# Reading a Nanobody Interface, One Change at a Time

The target here is a DUF4426 domain-containing protein from the bacterium *Marinobacterium*; the chain shown may be just one domain of it. The binder is a nanobody, a single antibody domain that grips mostly through three loops, CDR1 to CDR3. No binder described here was ever made or tested: the structures and the outcomes alike are computed.

Target sequence: MRSLMVLLLTSLFTLSVHAEQKQIERGYEVHYNAFNSSFVTPEVAAANSILRSKVRALVNVAVFKLEQNGDKTAVRANIKGEASNLLQQIQTIEFKPIIEGDAIYYIGGFRFSEEERMTIELEVTPDPNQAPIKVSFNQTFYTE

Starting nanobody: EVQLVESGGGLVQAGGSLRLSCVASGISSPLLPMAWYRQPPGNERDWVATIMFGSPYYADSVKGRFTVSRDNAKNTLYLQMNSLEPEDTATYYCWDLLYQIWGQGTLVTVSS

Computed backbone of the complex, before any changes:
Amino acid sequence: MRSLMVLLLTSLFTLSVHAEQKQIERGYEVHYNAFNSSFVTPEVAAANSILRSKVRALVNVAVFKLEQNGDKTAVRANIKGEASNLLQQIQTIEFKPIIEGDAIYYIGGFRFSEEERMTIELEVTPDPNQAPIKVSFNQTFYTE
Amino acid sequence: EVQLVESGGGLVQAGGSLRLSCVASGISSPLLPMAWYRQPPGNERDWVATIMFGSPYYADSVKGRFTVSRDNAKNTLYLQMNSLEPEDTATYYCWDLLYQIWGQGTLVTVSS
């Protein structure tokens, strides 16, 4: 009778699932993230007209065109966004541009409840003559 | 996985200058909001400066003396500290807002 002792601790080291989120499509890079608005300092929030709240999240988007020489150029885009919960309650995300020199960012927000899993869906149109770039991601938000 | 490593701290006389660096690894996004905090000996961490949306923001106590900047190609956040005062003595920490991760800190000592 052979005892094969396989002590495999298979779940000890999970890779981080919080790696930077980006999507490359048709020569564009779309970078996106979301975080609790309360993480923004009062000074930064005031300067950008951001409403800070433990129950409000921010969605941040930047769009780059990939150049033939390997460089990336920030570009304007039309951005439509929605946040939905597991009860299929939908909020429209209103994005505003923040432009600093050559940098172009889009910021929008939505409300959430403690430990609520949200689905964020974006339609990003850097070229009005092409179909939107569709981005979808999930994130759980905490009031702390 | 994001990791932050600070460097550039040391001993400097009042009126002097130092430049701190914070290298971020595991991420290469211009969207990463990053900040400098400092913790004086025996005190709480205080906010110093933030880069967010491509713009710098400062605590009142450091405005005009400190400059925060970011090199996105190197994933490096900088803090240029000029006209240093003994009250600036602290361990300086880099912070990322998205992942809520601190670096290990770098000690700055300003002697009178």

Residue numbers run sequentially along each chain, not by an antibody numbering scheme.

In the starting model, all three loops touched the target. In CDR1, the binder's P30 and L31 covered a patch including the target's F64 and Y105. In CDR2, F53 sat among the target's N48, I50, I98, Y105 and I107, while Y57 rested on V44 and A47 and hydrogen-bonded to N48. In CDR3, L97 met the target's F35 and F39, L98 lay on N33, and Y99 reached the backbone of H18 and E20. This design was the first incumbent, and each candidate below was compared with the incumbent of its moment.

## Y57->Q and Y99->T

Together, Y57->Q and Y99->T greatly weakened predicted binding to the target. The incumbent stayed. Y57 had lain against the target's V44 and A47 with a hydrogen bond to N48, and Y99 had bonded to the backbone of H18 and E20. With both replaced, the model found no reliable placement for the binder. Both changes remove an aromatic ring, which may have cost too much contact surface, but the pair cannot show which loss mattered more.

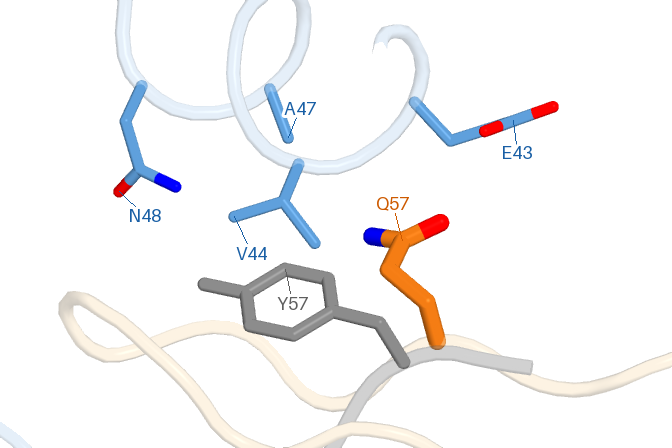
Close-up of Y57->Q near the target's E43, V44, A47 and N48, with the old side chain gray, the new one orange and the target's residues blue. Dashes in these pictures mark polar contacts in a single prediction; the text counts only contacts that most of the models share.

## T50->Q

A quick pass on T50->Q, in CDR2, suggested that it helps binding, a plain predicted gain. It was carried forward. T50 had touched the target's V44; Q50 instead hydrogen-bonded to T41, and the neighboring F53 picked up V44. Two hydrogen bonds elsewhere disappeared, from P30 to Y105 and from Y99 to H18. Glutamine's longer, polar side chain probably suits the polar T41 better than threonine did.

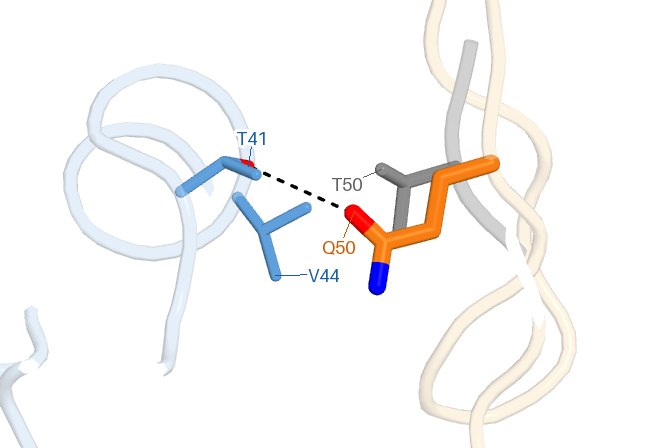
Close-up of T50->Q beside the target's T41 and V44.

## S29->H and M52->F

With S29->H in CDR1 and M52->F in CDR2, the binder was likely tighter than the incumbent, again by a plain margin. Both changes were kept. S29 had made only slight contact with the target's H31; H29 lay against H31 and F64, and its backbone hydrogen-bonded to E20. F52 gave up M52's contact with F35 but kept V40 and V44 and added N48 and I50. Nearby, S28 gained hydrogen bonds to E20, K22 and K72. Two larger aromatic side chains plausibly filled more of the surface, though their shares cannot be separated.

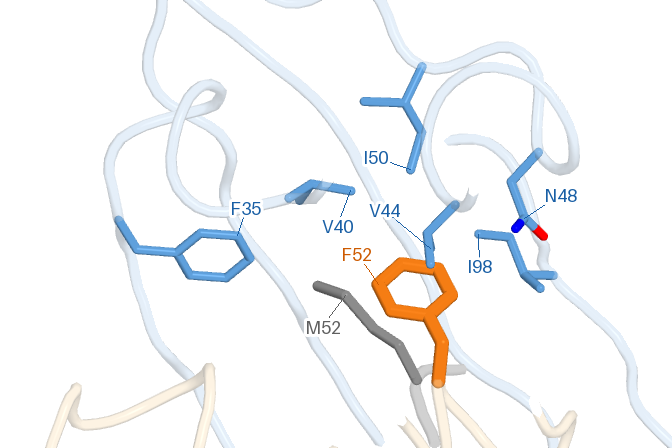
Close-up of M52->F among the target's F35, V40, V44, N48, I50 and I98.

## P30->S and L97->H

With P30->S and L97->H in place, the complex was expected to form far less readily. Neither change was kept. P30 had rested on the target's F64 and K72, and L97 on F35, F39 and V40. S30 hydrogen-bonded to E100 and H97 to N33, but the whole binder settled in a different pose. New polar bonds probably did not repay the lost greasy contact, although the shift in pose blurs any residue-by-residue account.

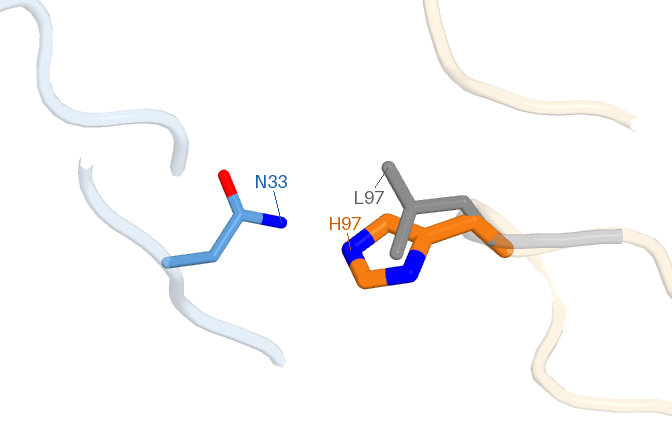
Close-up of L97->H at the target's N33, with the old binder laid onto the new pose.

## G26->A and L97->F

The predicted outcome of G26->A with L97->F was a large loss of binding. The incumbent stood. G26 had hardly met the target's E20, while L97 was in contact with F35, F39 and V40. The modelled complex lost any dependable arrangement. Phenylalanine is as greasy as leucine but bulkier, so size may be the trouble at 97; the added methyl group at 26 cannot be ruled out.

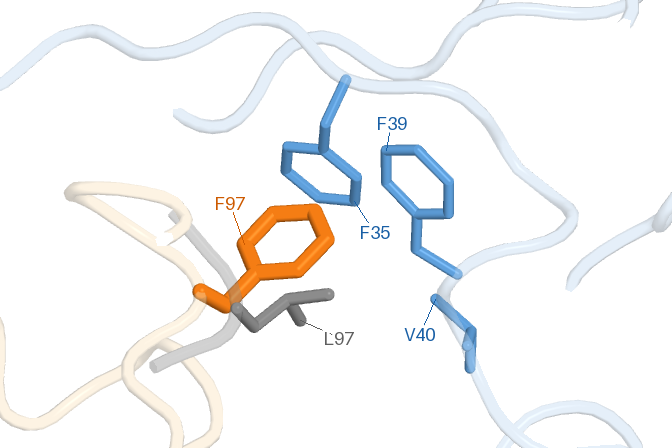
Close-up of L97->F by the target's F35, F39 and V40, with the variant laid onto the earlier design's pose.

## L31->Q and S55->K

Swapping in L31->Q and S55->K was predicted to leave a stronger binder of the target, by a plain margin. Both joined the incumbent. Q31, in CDR1, kept L31's contacts with the target's A103 and Y105 and its backbone hydrogen bond to Y105, and added F64. In CDR2, S55's hydrogen bond to E100 gave way to contact between K55 and that same residue. Lysine's positive charge should suit the negative E100, but the pair does not reveal which change did more.

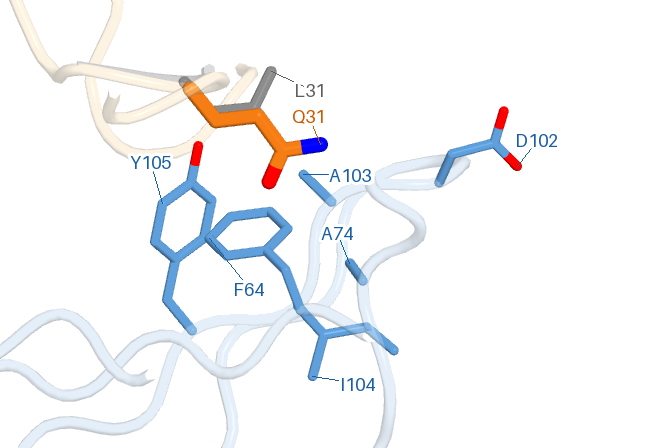
Close-up of L31->Q near the target's F64, A74, D102, A103, I104 and Y105.

## L98->I

L98->I, a single change in CDR3, weakened predicted binding severely. It was dropped. L98 had touched the target's N33, F35 and N60, with a backbone hydrogen bond to N33. I98 kept N33 and F35 but lost N60 and the hydrogen bond, and contacts from E1, H29 and P30 also went. The two side chains are equally greasy and equal in size, so the difference probably lies in shape: isoleucine branches closer to the backbone.

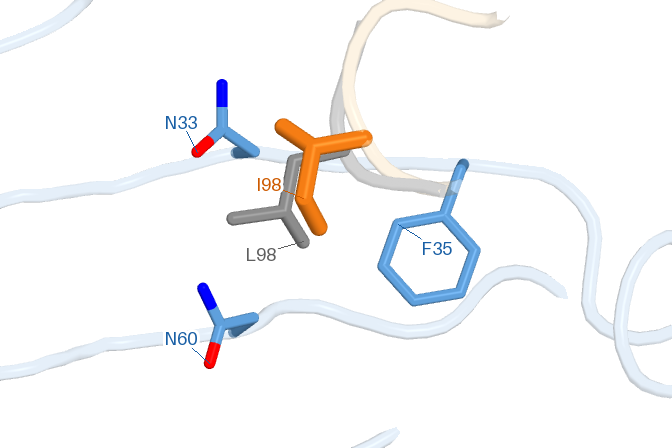
Close-up of L98->I against the target's N33, F35 and N60.

## L98->D and Y99->N

A quick pass on L98->D with Y99->N suggested serious harm to binding. The incumbent was unchanged. D98 hydrogen-bonded to the target's N33 but lost L98's contacts with F35 and N60. Y99 had bonded to the backbone of Q21 and leaned on E20; N99 only grazed E20. A small charged group is a poor stand-in for leucine beside F35, which may explain part of the loss, with the shortened residue at 99 perhaps adding to it.

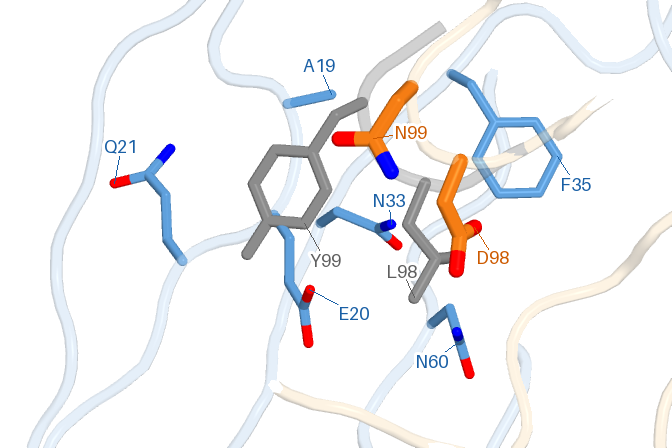
Close-up of L98->D and Y99->N near the target's A19, E20, Q21, N33, F35 and N60.

## S28->D and L98->N

With S28->D and L98->N, the binder was likely much looser than the incumbent. Neither change was adopted. D28 formed a salt bridge with the target's K22, but S28's hydrogen bonds to E20 and K72 were gone. N98 touched only N33, without the backbone hydrogen bond. Asparagine is uncharged, yet still too polar to replace leucine's greasy contact with F35, a likely contributor here.

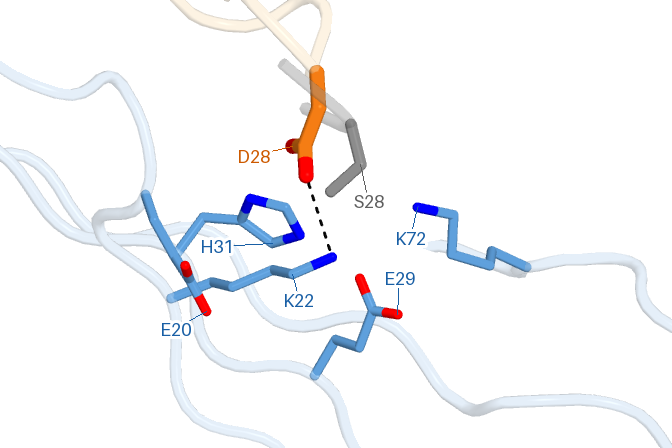
Close-up of S28->D among the target's E20, K22, E29, H31 and K72.

## S28->D and L98->S

If the binder took on S28->D and L98->S, its complex was predicted to form far less readily. The incumbent held. This time D28 made salt bridges with both K22 and K72 of the target, but its negative charge also sat close to E20 and E29. S98 hydrogen-bonded to N33 and lost F35 and N60. Serine is small and polar, so the lost greasy contact at 98 probably outweighed the salt bridges.

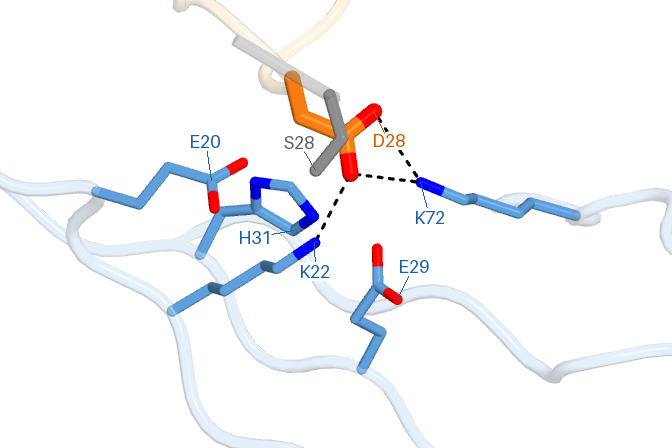
Close-up of S28->D, here paired with L98->S, by the target's E20, K22, E29, H31 and K72.

## I27->Y and H29->Y

The predicted outcome of I27->Y with H29->Y was no real change in binding. With no gain to bank, the incumbent kept I27 and H29. Y27 met the target's E20 less closely than I27 had. Y29 kept the backbone hydrogen bond to E20 and the contact with H31, swapped F64 for A62 and Y105, and hydrogen-bonded to N60. Meanwhile Q31 lost its side-chain contacts with F64, A103 and Y105. Gains and losses may simply have balanced.

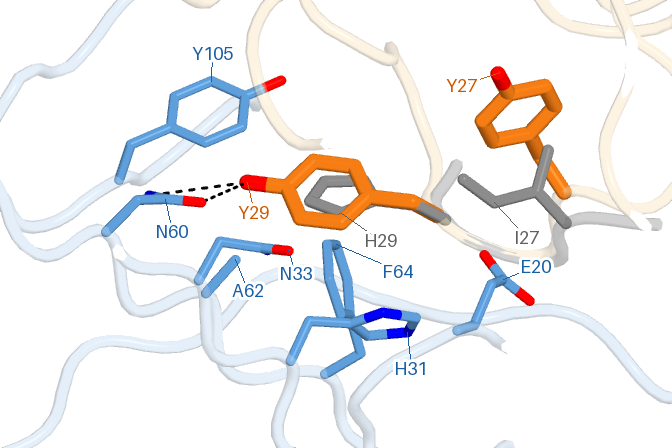
Close-up of I27->Y and H29->Y around the target's E20, H31, N33, N60, A62, F64 and Y105.

## P30->Y and Y57->M

Swapping in P30->Y and Y57->M was predicted to leave a much weaker binder of the target. Both were set aside. P30 had rested on the target's F64 and K72, and Y57 on V44 and A47 with its hydrogen bond to N48. The candidate had no trustworthy modelled pose. Methionine is greasy but lacks tyrosine's ring and hydroxyl, a possible reason, while the much bulkier residue at 30 may also have interfered.

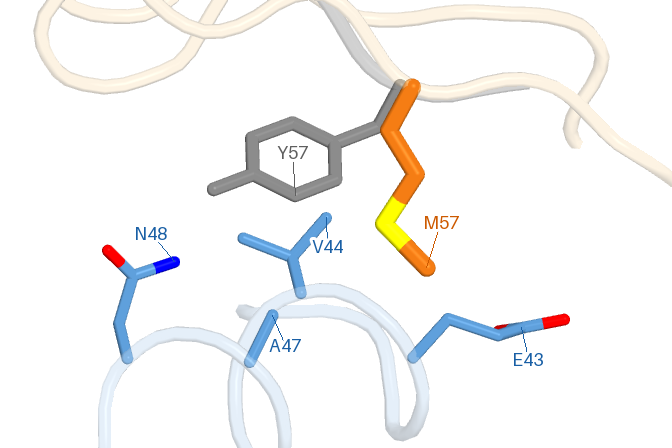
Close-up of Y57->M by the target's E43, V44, A47 and N48, with the variant laid onto the earlier design's pose.

## S28->K and P30->Y

Together, S28->K and P30->Y weakened predicted binding by a wide margin. The incumbent remained. S28 had hydrogen-bonded to the target's E20, K22 and K72, and P30 had touched F64 and K72. No firm binding arrangement emerged. K28 would bring a positive charge toward two lysines, which could repel it, though E20 is also near. The bulk of Y30 is an equally plausible culprit.

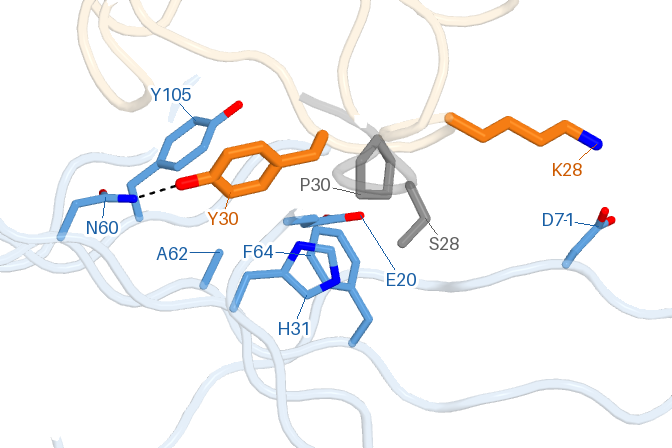
Close-up of S28->K and P30->Y near the target's E20, H31, N60, A62, F64, D71 and Y105.

## F52->L and F53->A

A quick pass on F52->L with F53->A suggested heavy damage to binding. Neither was retained. F52 had covered the target's V40, V44, N48 and I50; F53 had sat against N60, I98, Y105 and I107. After the changes, the binder's position could not be modelled with confidence. Both new side chains are smaller and lack a ring, so lost contact surface is a reasonable explanation, without saying which position counted more.

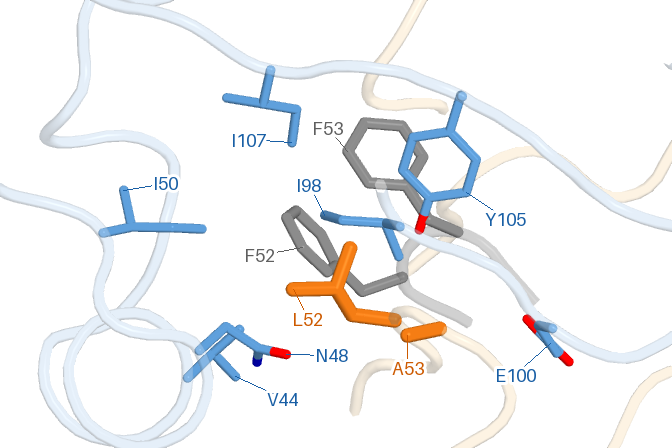
Close-up of F52->L and F53->A among the target's V44, N48, I50, I98, E100, Y105 and I107.

## F53->L

With F53->L alone, the binder was likely far looser than the incumbent, which stayed in place. F53 had lain against the target's N60, I98, Y105 and I107, and the leucine version gave no dependable pose. Leucine is still greasy, so greasiness alone does not seem to be enough here; the ring's size and flat shape probably matter.

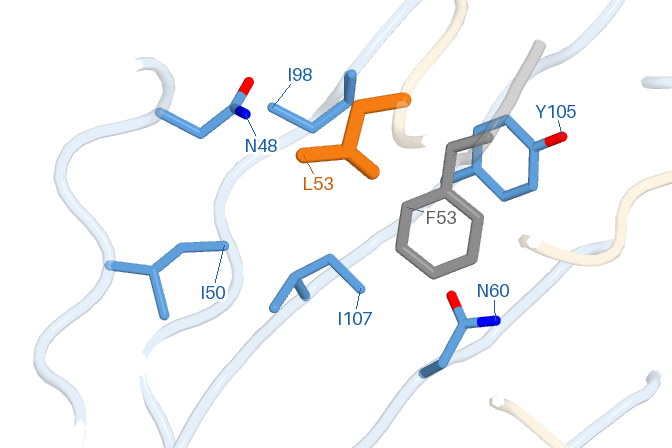
Close-up of F53->L by the target's N48, I50, N60, I98, Y105 and I107.

## Y57->D and Y99->N

If the binder took on Y57->D and Y99->N, its complex was predicted to form far less readily. The incumbent was kept. Y57's contacts with the target's V44, A47 and N48 were at stake, as were Y99's with E20 and the backbone of Q21. No credible placement survived. Both replacements are small and polar, and neither can offer the broad ring of a tyrosine, a likely but shared cause.

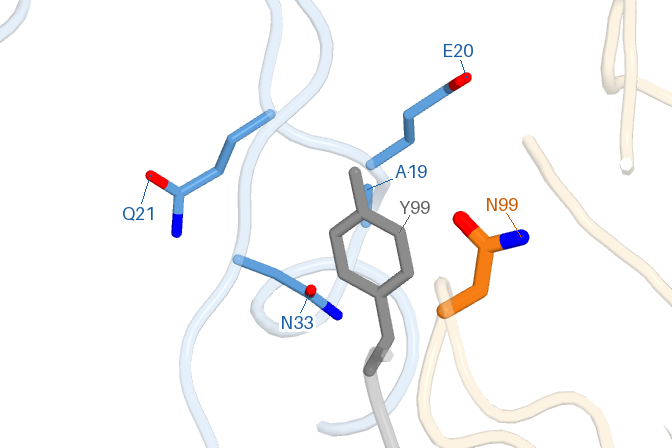
Close-up of Y99->N near the target's A19, E20, Q21 and N33.

## The best design

The overall best carries S29->H, L31->Q, T50->Q, M52->F and S55->K. It is predicted to bind far better than the starting nanobody, with a confidently modelled interface.

Final nanobody: EVQLVESGGGLVQAGGSLRLSCVASGISHPQLPMAWYRQPPGNERDWVAQIFFGKPYYADSVKGRFTVSRDNAKNTLYLQMNSLEPEDTATYYCWDLLYQIWGQGTLVTVSS

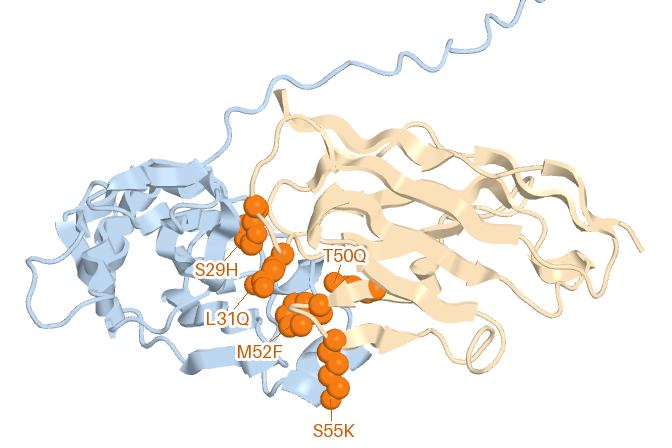
The whole final complex, with the target pale blue, the binder pale orange, and the side chains that differ from the start shown as orange spheres.

## What this target wants from a binder

The predictions favor a greasy, well-fitted center with polar contacts around it. The clearest lessons come from changes tried alone. Position 53 wants phenylalanine against the target's I98, Y105 and I107; even leucine failed there. Position 98 wants leucine beside N33 and F35: isoleucine failed alone, and aspartate, asparagine and serine failed in pairs. At position 50, glutamine is favored for its reach to T41.

Other lessons are less certain, because changes came together. Tyrosine looks valuable at 57, near V44, A47 and N48, and at 99, near E20 and Q21, since every replacement tried came with a large predicted loss. Leucine at 97, facing F35 and F39, and proline at 30, by F64 and K72, also look best left alone. Phenylalanine at 52 and histidine at 29 arrived in one favorable pair, glutamine at 31 and lysine at 55 in another; tyrosine at 29 appears tolerable.

What to avoid, on these predictions, is trading the central greasy contacts for small polar or charged groups, even when they form a new hydrogen bond or salt bridge. Extra bulk at 30 or 97 is also a risk. At 28, serine's hydrogen bonds to E20, K22 and K72 seem worth keeping: charged replacements appeared only in losing pairs, and this patch of the target carries both charges.